User: What surface of the target does this minibinder cover? The target is the CRISPR type III-B protein Cmr5, from the PVC group.

Target: MPLQNLEQVRAKHALEFARKVEERKVNASGKEGGDAMKKIPPMIMANGLLAAIAFAIEEKRKRDGSTDEMEPRSKGHRAIFNAIAEHLASPEIDITRGVTDAKSLINHLAEKDSNTLKLATDETLAWLGYARRFVSGGDGEGSELEEDVE

Starting binder: SARERRIAELEAMIEETRLAGQRLIAENEALKAANGGKLSKETEDEFWDSMNPLFDQNVALRAELRLLQ

Folding the sequences together gives this model.
């Protein structure tokens, strides 16, 4: 049984993700990630979780011309849904056990019943409530984060 | 029962926030299309000023609904 309540788990995982974004280990907002953190929550709310993941797993051909390799159409969307997949599969949440990235997440949820999809959707939105606040905006508005944060 | 009535109220309120969000997105996309794919900062700020409270409300309503189920 987890030692933390659900809100603590959501906040902890969202802070871990925000730290990776701040340290530039992932591109989830700002110039490299675009407006993905601002756009994903309304996309899920309006169009549903599966449609939002489907957009996040879209790929395009790399432009270097020397290889036929694929890359995410949106690095920001992909990074956020990879983090969502990790959160949903974490032991404390355990909605999608064994699923660790956006591609496997949509495959997994497409096989499950509507109750599982509803639980994943509710939890994803709850997590995004925290992640949205912790990840600085990509347009430079992160200056609202005070230097006095200890 | 009172619990069943509250659940139905919450579900309706959640649906209202979803529809309102869809309308805001559709209006914003139509404005972009009419303006060569660009929106003024004022128009984008108005969109997020409207969308953000709907989002917070949607999350809060879902949390309350789960406590009743």

Reply: It lays two helices across a helical face of Cmr5. Target residues P41, P42, M45, A46 and L125 form a nonpolar patch, bordered by the charged K38, K39, D122, R132 and R133. All structures and binding effects here are computed, not measured.

User: The first step is G21R, in the binder's first helix. What happens?

Reply: G21 only grazes the target's M45. The replacement is strongly disfavored by the calculation, and no reliable pose emerges. Arginine probably cannot fit where glycine lets the helix approach the target.

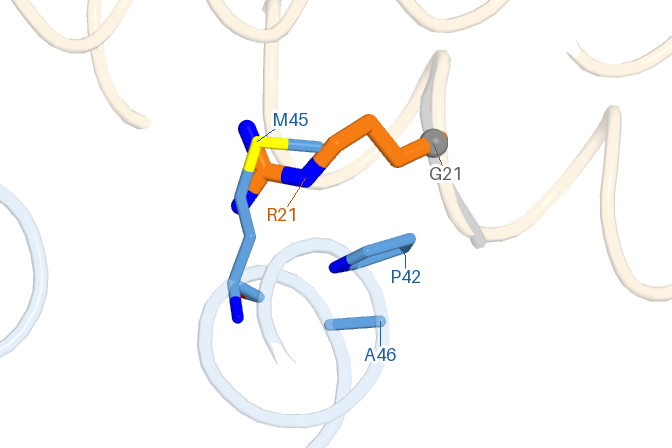
G21R laid onto the earlier pose near target P42, M45 and A46, with the old residue gray, the new one orange and the target's residues blue. Throughout, dashed lines are the polar contacts of just the one model drawn; some don't hold up in repeat predictions, and the text doesn't count them.

User: What about T43V, in the second helix?

Reply: T43 has no lasting contact with the target. This variant is predicted to bind much better and becomes the current lead. V43 makes no steady contact either, but binder D56 gains a salt bridge to target R132. The effect is presumably indirect, and the contacts don't establish its cause.

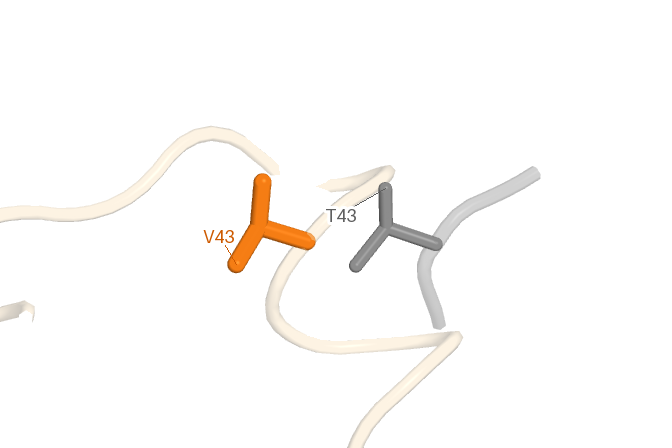
T43V, with no target residue close enough to draw.

User: With V43 carried forward, how does G21I fare?

Reply: In the current lead, G21 brushes target M45 and A46. Predicted binding is much worse. Isoleucine rests against target P42 and M45, but the pose shifts, bringing binder I25 against P42. Taken with arginine, this suggests that bulk here displaces the helix, whether charged or nonpolar.

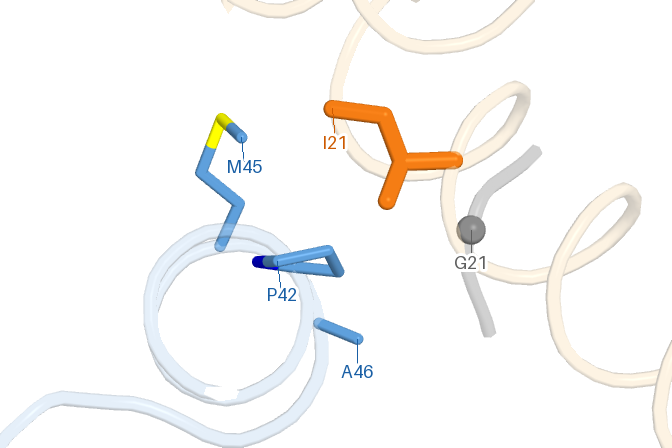
G21I with target P42, M45 and A46.

User: And R62D, in the second helix?

Reply: R62 forms a salt bridge with target D122 and lies against L125. The calculation strongly disfavors the replacement. Aspartate keeps neither contact, and binder V59 also loses L125. The likely cost is the loss of a long, positive side chain, perhaps compounded by repulsion from D122.

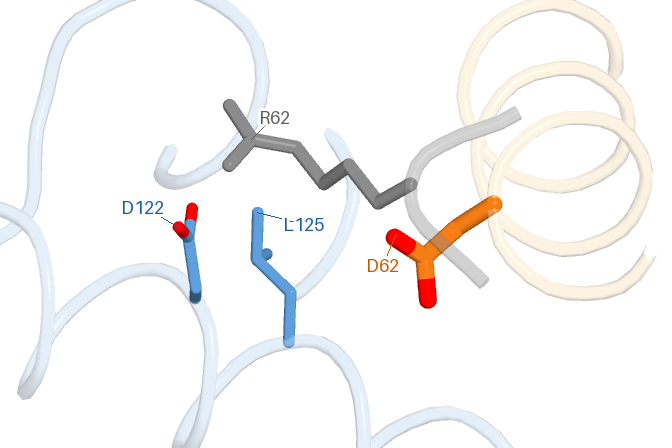
R62D with target D122 and L125.

User: What does Q57E do?

Reply: Q57, in the second helix, makes no steady target contact. Predicted binding is about the same, so the current lead stays. Glutamate also remains clear of the target, which probably explains why its charge matters little.

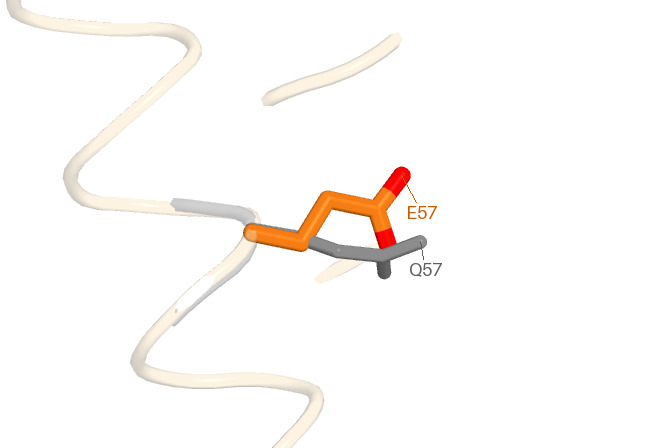
Q57E, with no target residue within drawing range.

User: How about its neighbor, with D56Q?

Reply: D56 forms salt bridges with target R132 and R133. The variant is predicted to bind worse. Glutamine finds no steady partner, and binder R18 loses its contact with target A46. A neutral amide seems a poor substitute for an acid beside these arginines.

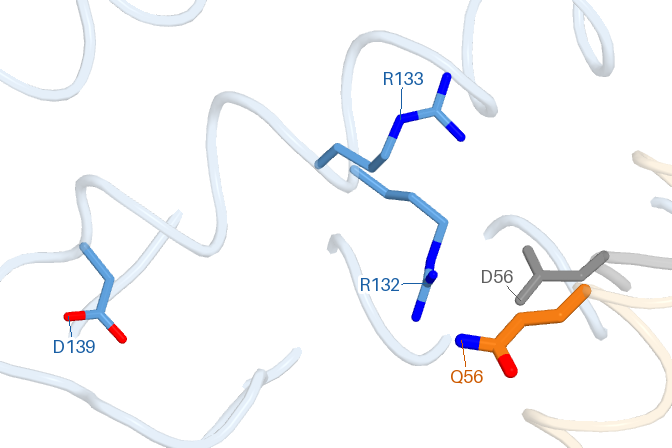
D56Q with target R132, R133 and D139.

User: What happens with Q22W, in the first helix?

Reply: Q22 rests on target A46 and hydrogen-bonds to its backbone. Tryptophan is heavily disfavored by the calculation, leaving no dependable pose. Its large, rigid ring probably cannot reproduce the flexible amide's fit against the backbone.

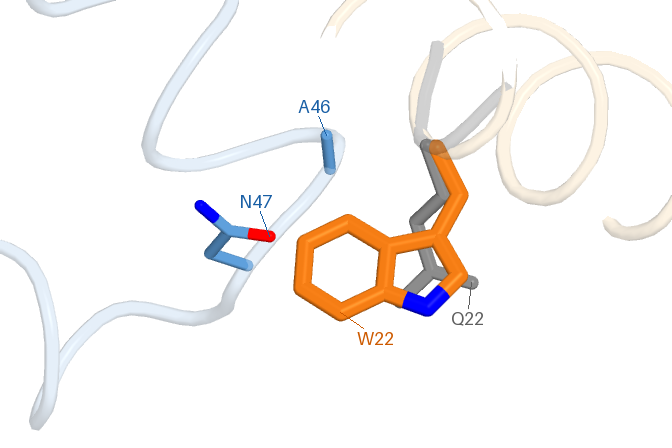
Q22W laid onto the earlier pose, with target A46 and N47.

User: And R66Y, near the end of the second helix?

Reply: R66 forms a salt bridge with target D122 but also sits near the positive R10. The calculation is essentially indifferent, and the current lead stands. Tyrosine merely skims target L6. Losing an attraction and a repulsion together may roughly cancel out.

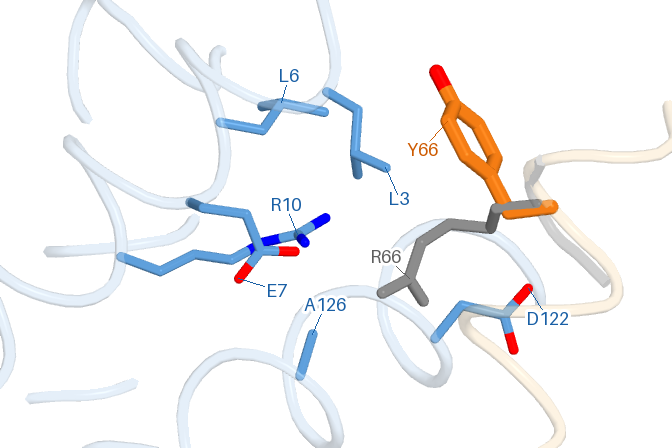
R66Y with target L3, L6, E7, R10, D122 and A126.

User: What does I25R do in the first helix?

Reply: I25 packs against target M43. With arginine, the design is predicted to bind far worse. R25 leaves M43 and only brushes N47, so the design seems to give up a nonpolar contact for little in return.

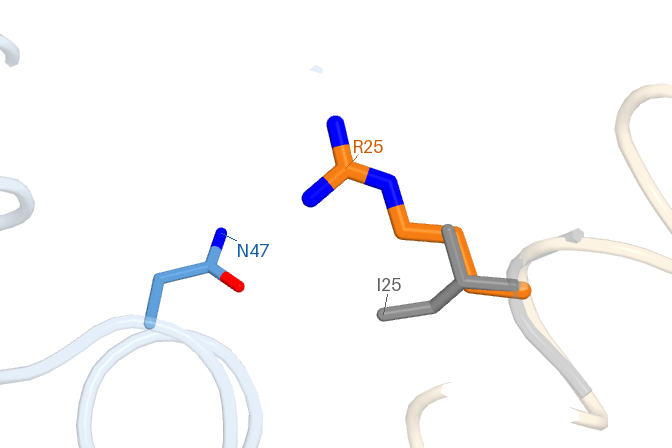
I25R near target N47, with the old binder laid onto the new pose.

User: How does D56W fare?

Reply: It replaces the aspartate paired with target R132 and R133. The calculation disfavors it strongly and yields no trustworthy pose. Like glutamine, tryptophan removes the negative charge, and its bulk may account for the larger penalty.

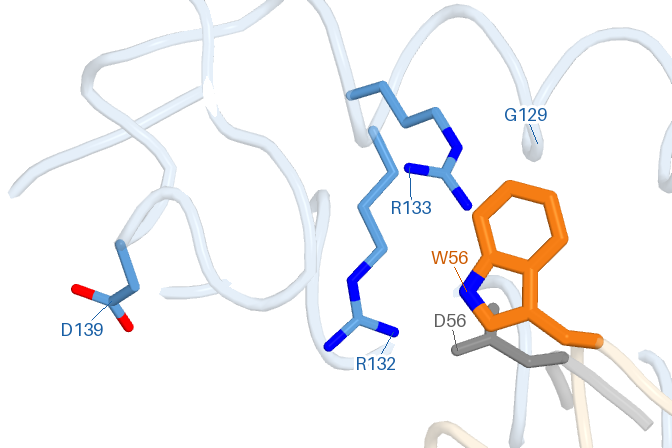
D56W with target G129, R132, R133 and D139.

User: What about R62N?

Reply: This exchanges the arginine touching target D122 and L125 for a neutral amide. Predicted binding is far worse, with no reliable pose. Since asparagine suffers as aspartate does, repulsion alone is an unlikely explanation. The position appears to need arginine's reach, its charge, or both.

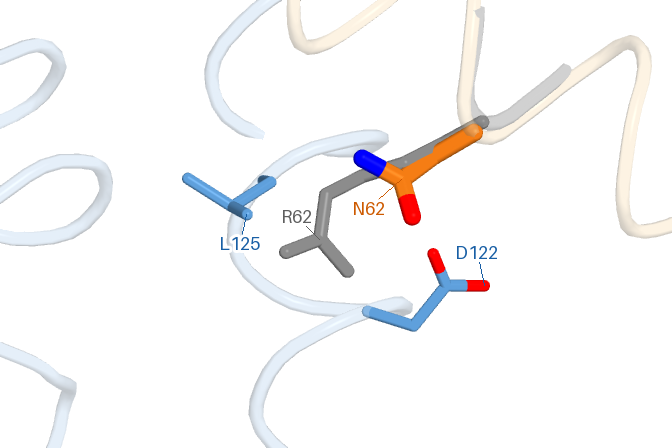
R62N laid onto the earlier pose, with target D122 and L125.

User: And F55Q, in the middle of the second helix?

Reply: F55 nestles among target P41, P42, M45, L125, L128, G129 and R132. The replacement is strongly disfavored by the calculation. Glutamine keeps P41 and M45 and hydrogen-bonds to R132, but loses the rest. That bond apparently cannot compensate for the ring that fills this largely nonpolar hollow.

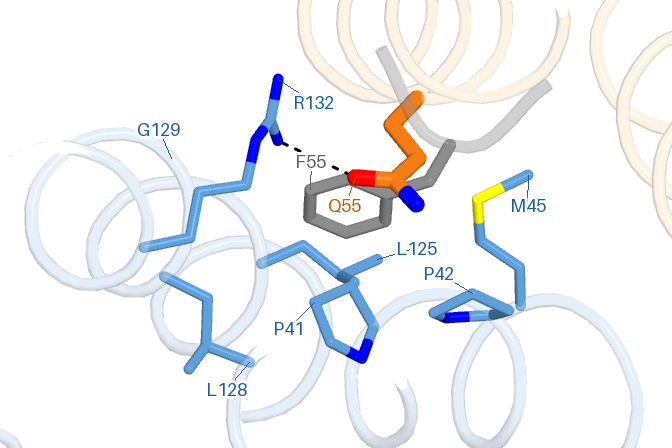
F55Q with target P41, P42, M45, L125, L128, G129 and R132.

User: What happens with T17S, in the first helix?

Reply: T17 is only in glancing contact with target M45. The variant is predicted to bind about as well as the current lead, which stays. Serine grazes M45 too, so threonine's methyl group probably contributes little.

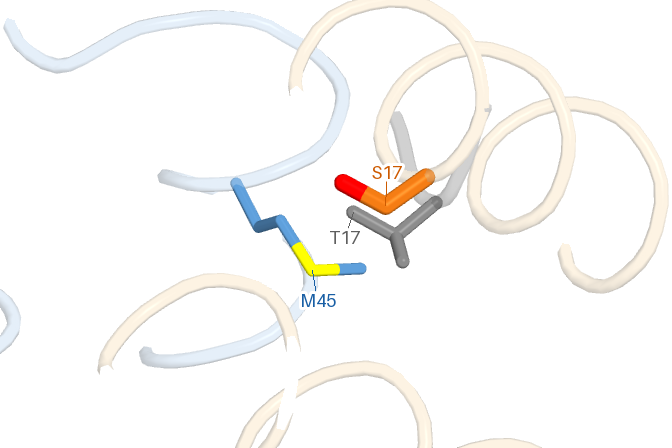
T17S with target M45.

User: How about M51F, in the second helix?

Reply: M51 lies against target P42. This variant is predicted to bind worse. Phenylalanine touches P41, P42 and M45, and binder I25 picks up P42, so the contacts don't explain the decline. Flexible methionine may simply fit better than a rigid ring.

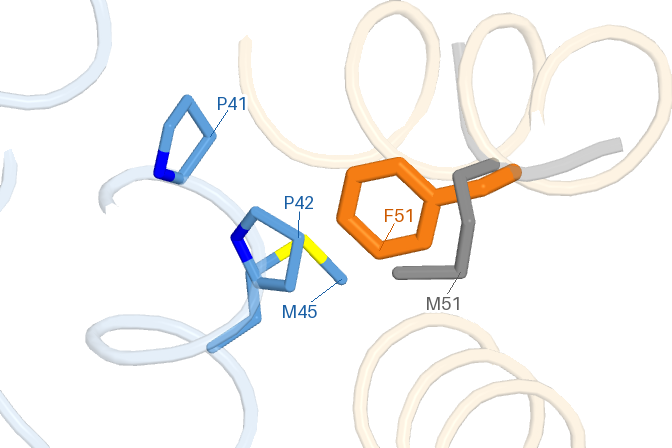
M51F with target P41, P42 and M45, the old binder laid onto the new pose.

User: What does N58L do?

Reply: N58, in the second helix, rests against target M45. The calculation sharply disfavors leucine and gives no dependable pose. A nonpolar residue might seem suited to a methionine neighbor, but asparagine's smaller size or polarity may matter here. The contacts leave the reason open.

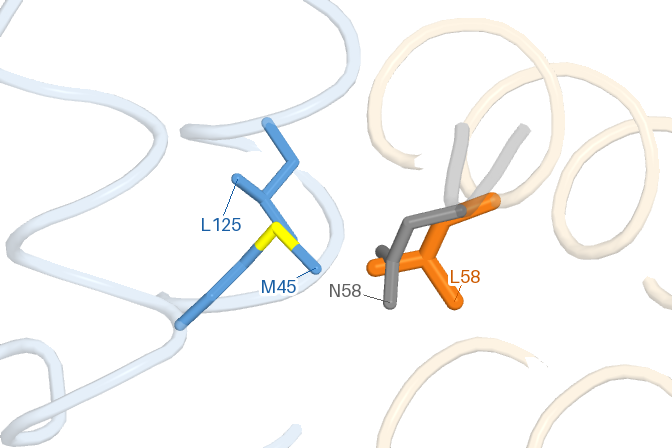
N58L with target M45 and L125.

User: And P53E?

Reply: P53 sits within the second helix, without steady target contact. The replacement is favored by the calculation and becomes the current lead. E53 has no steady contact either, but binder N52 gains a hydrogen bond to the backbone of target K38 and packs against P42. Meanwhile, binder D56 loses its bridge to R133, and V59 loses L125. Proline distorts helices, so removing it may let N52 settle closer to the target.

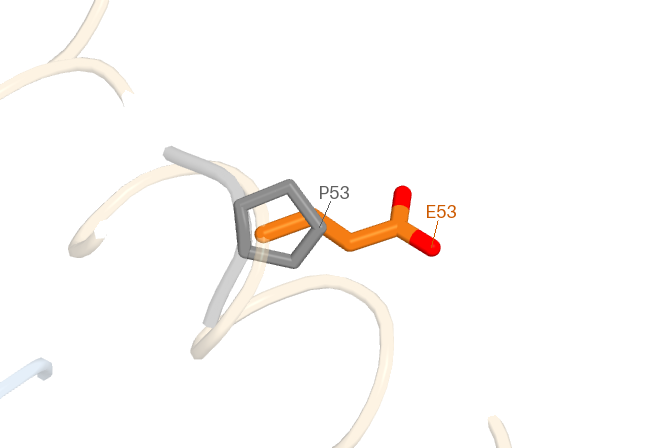
P53E, with no target residue near enough to show.

User: Which design comes out best overall?

Reply: The one carrying T43V and P53E, which is predicted to bind far better than the start and has a confidently modelled interface.

Final binder: SARERRIAELEAMIEETRLAGQRLIAENEALKAANGGKLSKEVEDEFWDSMNELFDQNVALRAELRLLQ

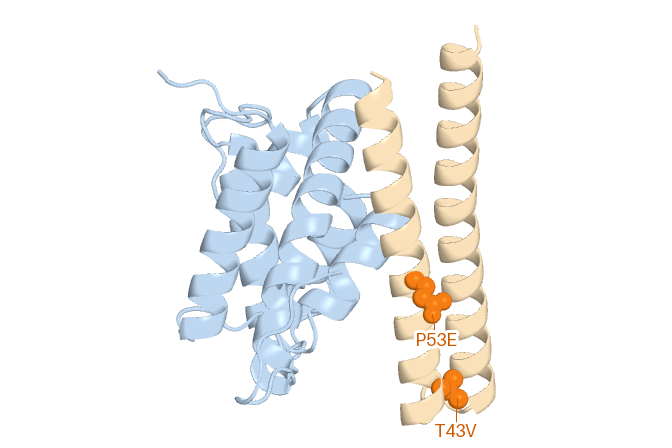
The final complex, with the target pale blue, the binder pale orange and the side chains of T43V and P53E as orange spheres.

User: So what does this target want from a binder?

Reply: The predictions favor a nonpolar center, with the aromatic F55 in the hollow around target P41, M45 and L125, the flexible M51 on P42, and I25 on M43. Binder W48 also covers target K38, K39, P42 and M43, though no step tests it.

Around that center, they favor a long, positive R62 facing target D122, an acidic D56 facing R132, an amide at Q22 for the backbone of A46, and the small, polar N58 beside M45. Binder N52 adds hydrogen bonds to target K38 and R132.

They argue against bulk at binder positions 21, 22 and 56, a ring at 51, leucine at 58, polar replacements at 25 or 55, and short side chains lacking positive charge at 62. Positions 17, 57 and 66 tolerate the replacements tried. Both predicted gains come from residues with no steady target contact, V43 and E53, which suggests that the helix supporting the interface deserves attention too.